Mutational analysis of a minibinder against a VapC family toxin

The binder covers a patch of helices, loops and a short stretch of strand on a bacterial VapC family toxin, part of a type II toxin-antitoxin system. This surface mixes nonpolar side chains with polar ones and exposed backbone. All structures and outcomes here are computed, not measured.

Target sequence: MKLLLDTHVFLWWALTPERLTAPVLAACSDPATILLLSTASVWEIQIKAGIGKLTLHQPLPDVVASQLENGLQLLPITLDHALRVGDLPLYHKAPFDRMLIAQALVEDAVLASADAVVAAYPVARLWN

Starting binder, 64 residues: SDFLLNLSPEERQLIFQFLRKNPRVFEDFREVAEAGGSLRDFLESMTEEDKRAFREYMERKRRQ

Folding the sequences together gives this model.
């Protein structure tokens, strides 16, 4: 399967994987899974760390580099992704979450997310 | 048996990354999990060859 990690799920997978549900943990551990991290999530982490809403105990570049070595793939934001955001229903106003949902839809990926509001969107979600 | 008791929280985190790099070992983990087993049950069931491979992986990651 193709699995796009939301920002929190990426941080949990990389740093504290015991916080993941059994289905997410099994999917992330499966070598057949194409595991994706959006550059939108990297941007969100940098913003939150810069304003003190997130504390990282390791430099983010080192965390990302380690995950790339283990087979994680980066997913850049394309024009098609950015345009697709405009087609989404307005169920919430979280711009980073909406970009991830758009990317998952365009890429035919499952979105790993703990956020229940994601279930309202026409995207395949993995959490439970 | 001391292998399981000596794993730090960081080392337990690394087992999942190791599974992703090692499909044969992942299949063993999946079989234990499907049978209702825990991570501890899986670690106890590992062959000595696979335990050695995991220790080498942890040591490499600790040097980074």
């Amino acid at each position: 399967m193709k699995l796009l990690l939301d920002t929190h799920v990426f941080l949990w997978w990389a740093l504290t994987p015991e916080r993941l549900t059994a289905p997410v943990l099994a999917a992330c551990s499966d070598p057949a899974t194409i595991l994706l991290l959006s550059t939108a999530s990297v941007w969100e982490i940098q913003i939150k760390a810069g304003i003190g809403k997130l504390t990282l105990h390791q430099p983010l570049p080192d965390v990302v580099a380690s995950q790339l070595e283990n087979g994680l793939q980066l997913l850049p934001i394309t024009l098609d992704h950015a345009l697709r955001v405009g087609d989404l229903p307005l169920y919430h106003k979280a711009p980073f979450d909406r970009m991830l949902i758009a990317q998952a839809l365009v890429e035919d990926a499952v979105l790993a997310s703990a956020d229940a509001v994601v279930a309202a969107y026409p995207v395949a979600r993995l959490w439970n | 048996s001391d292998f399981l008791l000596n794993l730090s929280p960081e080392e337990r985190q690394l087992i999942f990354q190791f599974l992703r790099k090692n499909p044969r070992v992942f299949e063993d983990f999946r079989e234990v999990a499907e049978a209702g087993g825990s991570l501890r049950d899986f670690l106890e069931s590992m062959t000595e060859e696979d335990k050695r491979a995991f220790r080498e992986y942890m040591e490499r990651k600790r040097r980074q």

From the binder's first helix, Gln13 and Phe16 cover the area around target Pro17, Arg20 hydrogen-bonds to target backbone, and Gln17 and Lys21 hydrogen-bond to target Asn70. From the second helix, Pro23 and Phe26 meet the target loop around Pro31. In the fourth, Lys61 forms a salt bridge with target Glu69. Each variant is made from, and compared with, the best binder so far, called the incumbent.

1. The model suggests that Phe26Val + Tyr57Phe lowers affinity. In the incumbent, Phe26 lies against target Ser29, Asp30 and Pro31, while Tyr57 only grazes target Asn70. The variant has no reliable pose. Valine may be too short to cover the loop, but the two mutations cannot be separated.

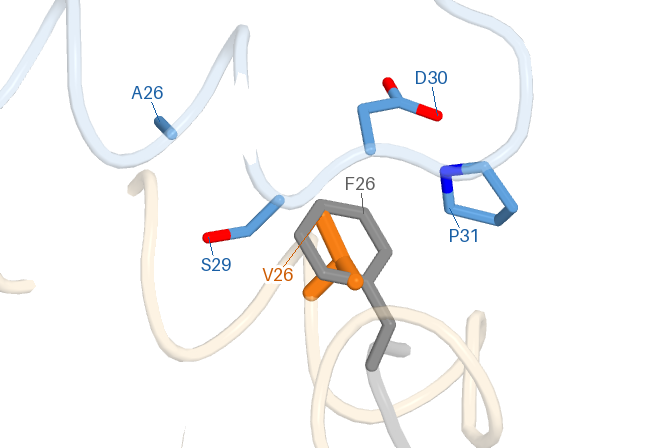
Phe26Val beside target Ala26, Ser29, Asp30 and Pro31, with the old side chain gray, the new one orange and target residues blue. Here and below, any dashes link polar atoms that lie close in one sampled model; only those that persist from model to model count as bonds in the text.

2. With Gln13Tyr + Arg20Gln, the predicted interaction suffers. Binder Gln13 normally hydrogen-bonds to the backbone of target Ala14 and Leu15, and binder Arg20 to that of target Cys28, Asp30 and Thr33. The variant's placement is uncertain. Glutamine lacks arginine's reach and array of hydrogen-bond donors, although the bulky tyrosine could also contribute.

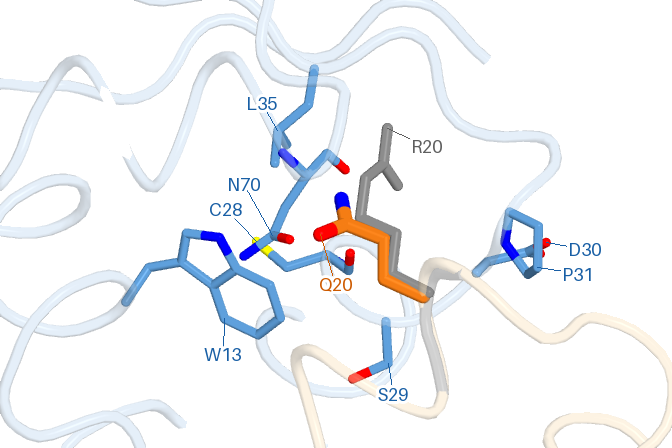
Arg20Gln, overlaid on the earlier pose, near target Cys28, Ser29, Asp30 and Leu35.

3. Arg20Leu + Phe26Tyr is expected to weaken binding. No dependable complex emerges, so the new contacts are unknown. A leucine side chain cannot donate the hydrogen bonds that arginine gives the target backbone, a plausible cause that this pair alone does not establish.

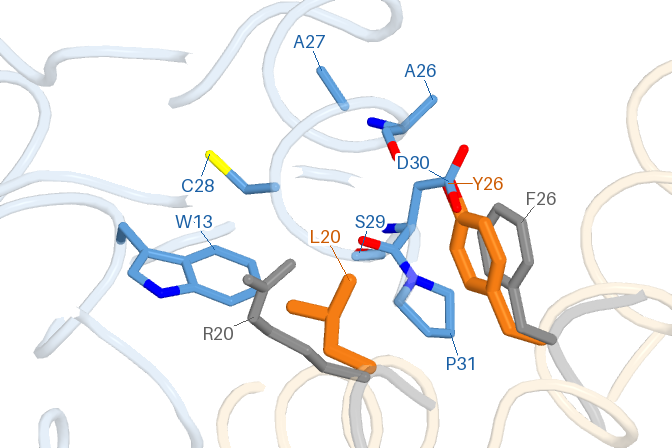
Arg20Leu + Phe26Tyr, overlaid on the earlier pose, with target Trp13 and Ala26 through Pro31.

4. The Phe16Val + Pro23Met variant performs worse than the incumbent in the model. It removes the binder ring that rests on target Trp13, Pro17 and Leu25, along with the proline that meets target Pro31. Either loss could matter, and the variant cannot be placed with confidence.

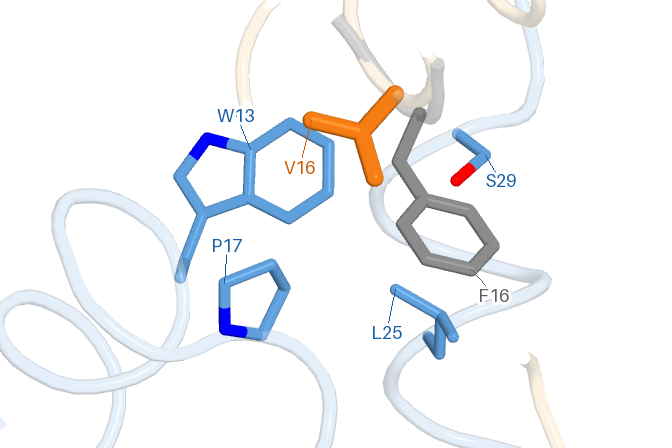
Phe16Val with target Trp13, Pro17, Leu25 and Ser29.

5. Phe16Met alone is predicted to perform worse than the incumbent. The pose is again unresolved, but here a single position is responsible. Methionine is nonpolar and flexible, so the result suggests that target Trp13, Pro17 and Leu25 prefer the broad, rigid face of an aromatic ring.

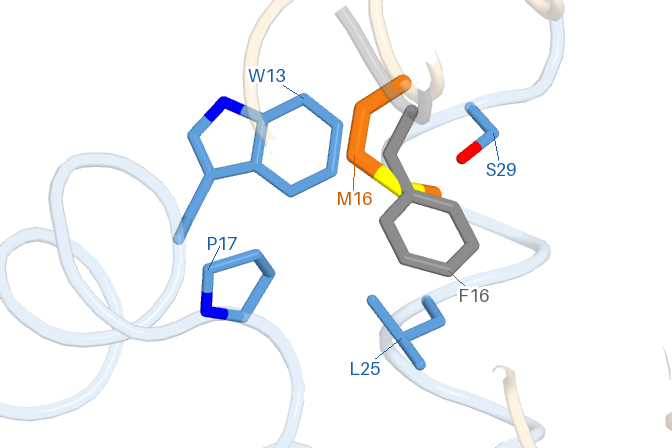
Phe16Met with target Trp13, Pro17, Leu25 and Ser29.

6. The model suggests that Lys21His leaves affinity about where it was. The lysine touches and hydrogen-bonds to target Asn70, whereas histidine makes no lasting contact. Binder Gln13 also loses its bond to the backbone of target Leu15. These bonds appear to add little, perhaps because water can replace them. The starting design remains the incumbent.

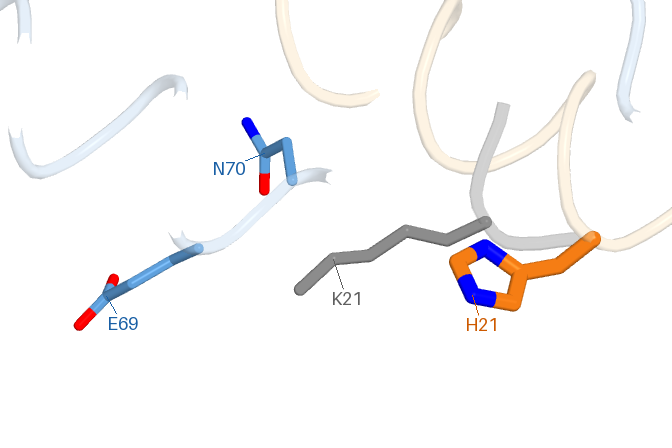
Lys21His beside target Glu69 and Asn70.

7. With Phe16Val + Phe26Met, the computed interaction suffers. The binder gives up one ring facing target Trp13, Pro17 and Leu25 and another facing target Ser29 through Pro31, and no trustworthy pose results. This fits a need for an aromatic residue at binder position 16 without isolating it.

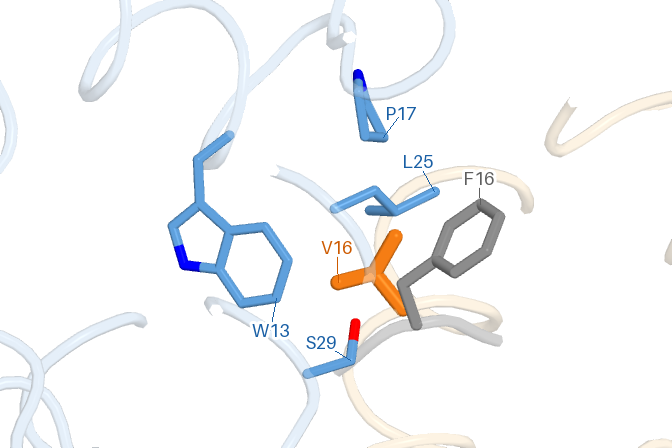
Phe16Val near target Trp13, Pro17, Leu25 and Ser29.

8. Phe26Leu is expected to leave binding much as it is. Leucine still meets target Ser29 and Asp30, but not Pro31, and the binder shifts. Binder Phe29 and Ala33 now reach target Ala22, and binder Arg30 forms a salt bridge with target Asp30. In exchange, binder Arg20 loses its bond to target Thr33, binder Pro23 leaves target Pro31, and the salt bridge from binder Lys61 breaks. Gains and losses seem to cancel, and the mutation is not kept.

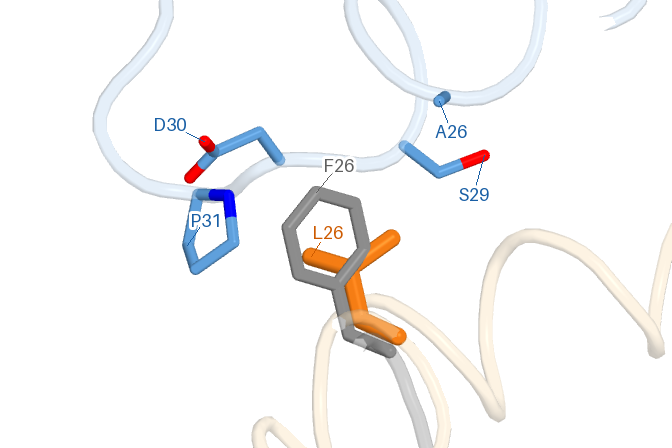
Phe26Leu, with the old binder overlaid on the new pose, beside target Ala26, Ser29, Asp30 and Pro31.

9. The Gln13Phe + Arg20Thr variant performs worse than the incumbent in the calculation. Its binding geometry is unclear. Both original side chains bond to target backbone, which phenylalanine's cannot do and threonine's is probably too short to do. Every replacement of binder Arg20 so far accompanies a decline, though always alongside a second mutation.

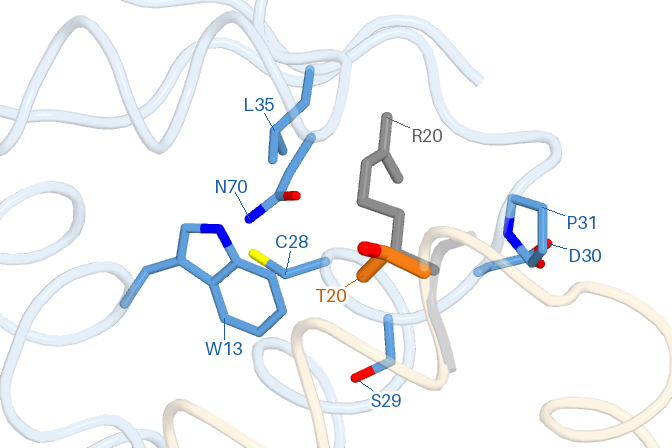
Arg20Thr, overlaid on the earlier pose, near target Cys28, Ser29, Asp30 and Leu35.

10. Leu4Val + Phe16Tyr is predicted to perform far better than the incumbent, and both mutations are carried forward. Binder position 4, in a loop, has no persistent target contact before or after. Tyr16 rests on target Trp13, Pro17 and Leu25, as phenylalanine does in the parent, keeping the ring and adding a hydroxyl. The contacts do not explain the large gain, and neither mutation can be credited alone.

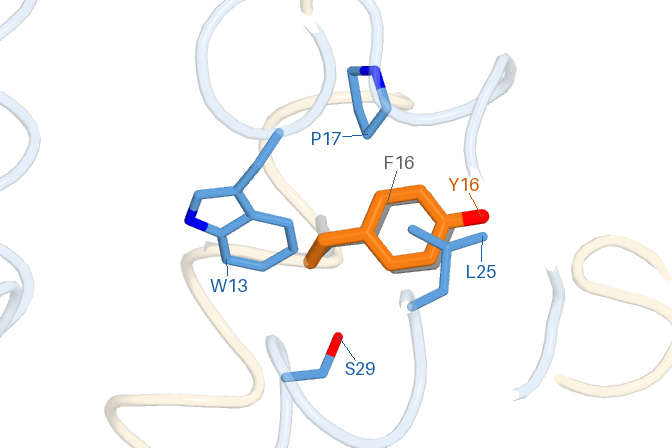
Phe16Tyr with target Trp13, Pro17, Leu25 and Ser29.

11. The model suggests that Phe26Pro + Lys61Glu leaves affinity far lower than before. With no credible pose, the reasons are inferred. Proline removes the ring covering target Ser29 through Pro31 and may distort the binder's second helix. Glutamate puts a like charge where lysine pairs with target Glu69.

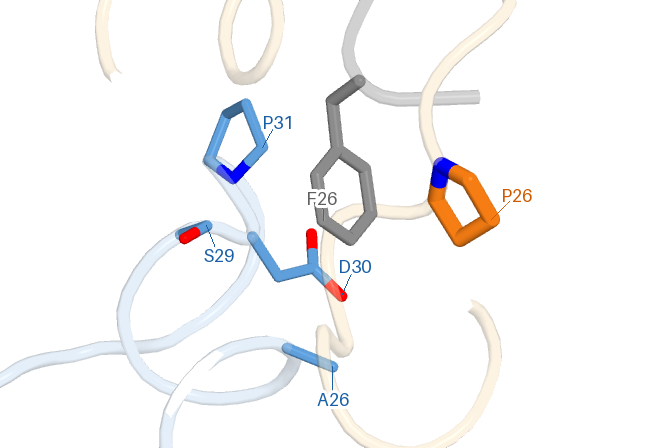
Phe26Pro, overlaid on the earlier pose, beside target Ala26, Ser29, Asp30 and Pro31.

12. With Gln13Ile, the predicted interaction benefits, and the variant becomes the incumbent. Isoleucine gives up the hydrogen bonds to the backbone of target Ala14 and Leu15 but stays against target Leu15 and Pro17. A nonpolar side chain probably suits these neighbors better, since glutamine must shed water to make its bonds.

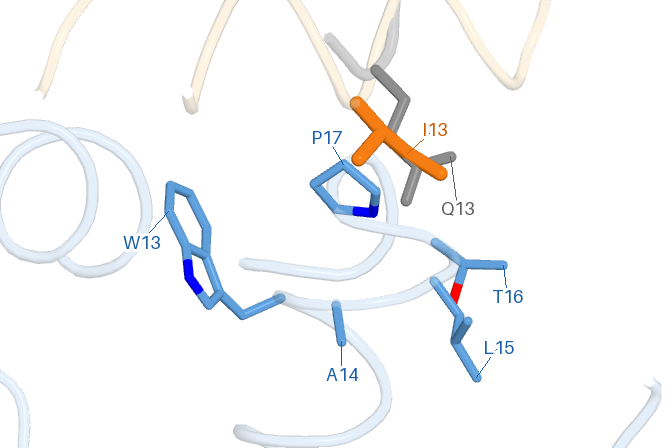
Gln13Ile beside target Trp13, Ala14, Leu15, Thr16 and Pro17.

13. Phe3Trp + Ala33Leu is expected to strengthen binding, and both mutations are kept. Binder position 3, in a loop, makes no stable target contact with either side chain. Leu33, in the second helix, reaches target Ala22 and Ala26, where alanine has no lasting contact. Binder Phe29 also meets target Ser29, and binder Lys61 gains a hydrogen bond to target Asn70 as binder Lys21 loosens from it. Leucine plausibly fills space above the small target alanines, although its effect is not separated from the tryptophan's.

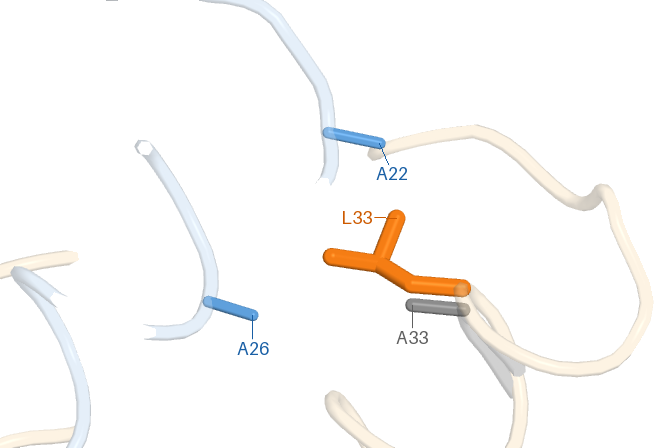
Ala33Leu with target Ala22 and Ala26.

14. The Lys21His + Phe26Tyr variant performs on par with the incumbent in the model and is not adopted. Histidine settles against target Asn70, which lysine now only brushes. Tyrosine preserves the ring's contacts with target Ala26, Ser29, Asp30 and Pro31 and adds a hydrogen bond to the backbone of target Ala26. The extra contacts bring no evident net gain.

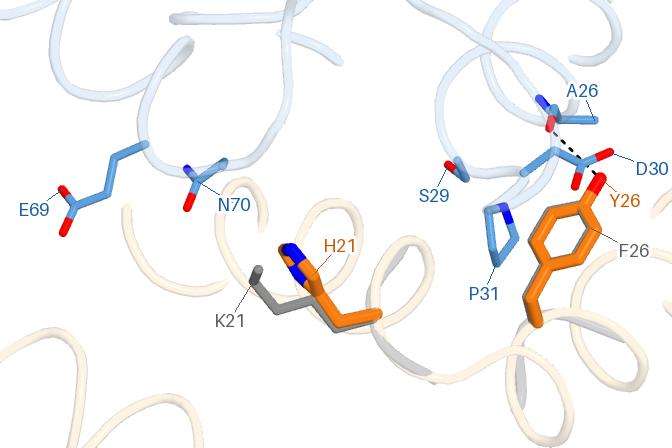
Lys21His + Phe26Tyr with target Ala26, Ser29, Asp30, Pro31, Glu69 and Asn70.

15. Phe26Tyr alone is predicted to match the incumbent, which stays in place. The bond to the backbone of target Ala26 appears again, while binder Gln17 loses its bond to target Asn70, possibly an even trade. This tolerance points toward Arg20Leu as the liability in variant 3, although the parent design differs.

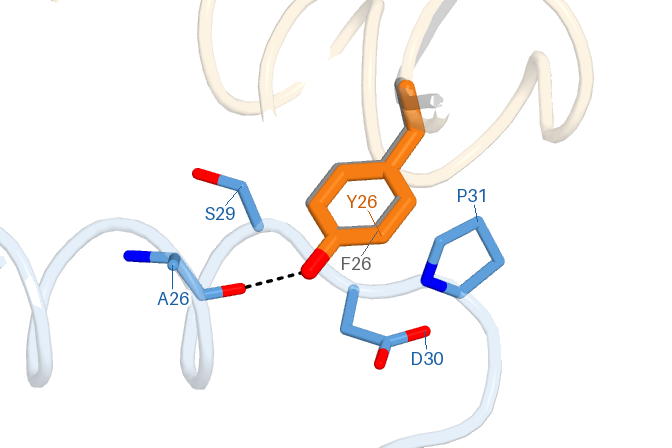
Phe26Tyr beside target Ala26, Ser29, Asp30 and Pro31.

16. The model suggests that Leu19Thr lowers affinity. Leu19, in the binder's first helix, lies against target Ser29, whereas threonine only skims target Ser29 and Pro31. Neighboring binder Arg20 also loses its packing against target Cys28. The smaller, more polar side chain probably leaves this part of the interface underfilled.

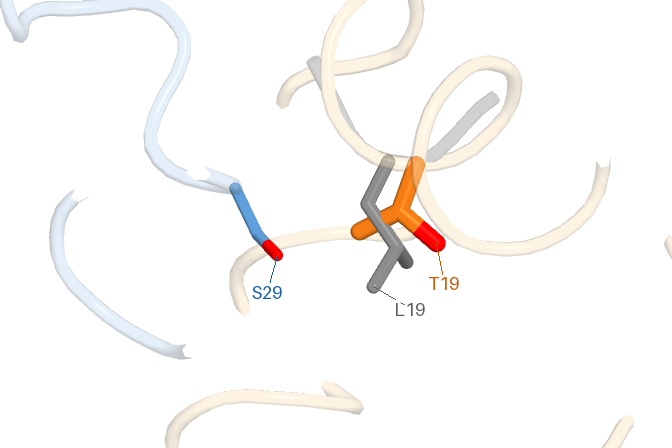
Leu19Thr beside target Ser29.

The best design is variant 13, which carries Phe3Trp + Leu4Val + Gln13Ile + Phe16Tyr + Ala33Leu. It is predicted to bind far better than the starting binder, with a confidently modelled interface.

Final binder: SDWVLNLSPEERILIYQFLRKNPRVFEDFREVLEAGGSLRDFLESMTEEDKRAFREYMERKRRQ

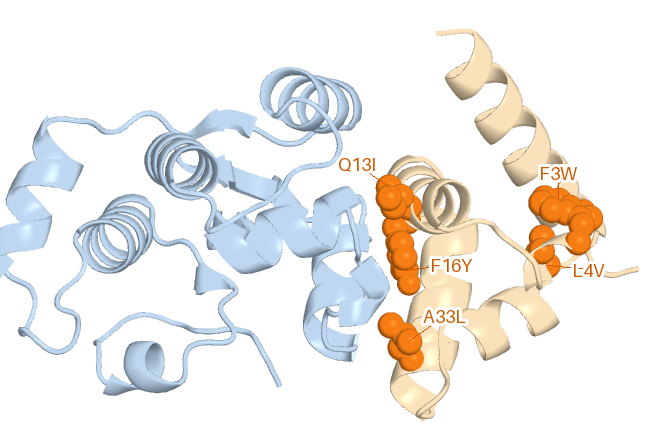
The whole final complex, with the target pale blue, the binder pale orange and side chains that differ from the start as orange spheres.

Against this target, the predictions favor nonpolar packing around an arginine that hydrogen-bonds to backbone. On the binder's first helix, this means isoleucine at 13 against target Leu15 and Pro17, an aromatic ring at 16 (tyrosine in the best design) against target Trp13, Pro17 and Leu25, and leucine at 19 against target Ser29. Binder Arg20 appears to anchor the backbone of target Cys28, Asp30 and Thr33, though it is never mutated alone.

On the binder's second helix, position 26 accepts phenylalanine, tyrosine or, with a shifted pose, leucine. Leucine at 33 covers target Ala22 and Ala26, but like Tyr16 it arrives with a loop mutation that may share the credit. Binder Gln17 and Lys61 supply polar partners for target Asn70 and Glu69, while binder position 21 takes lysine or histidine about equally well.

The predictions disfavor methionine at binder position 16 and threonine at 19. On the weaker evidence of paired mutations, they also argue against replacing Arg20, placing valine at 16 or 26, and introducing proline at 26 or glutamate at 61. An added hydrogen bond does not by itself ensure stronger predicted binding.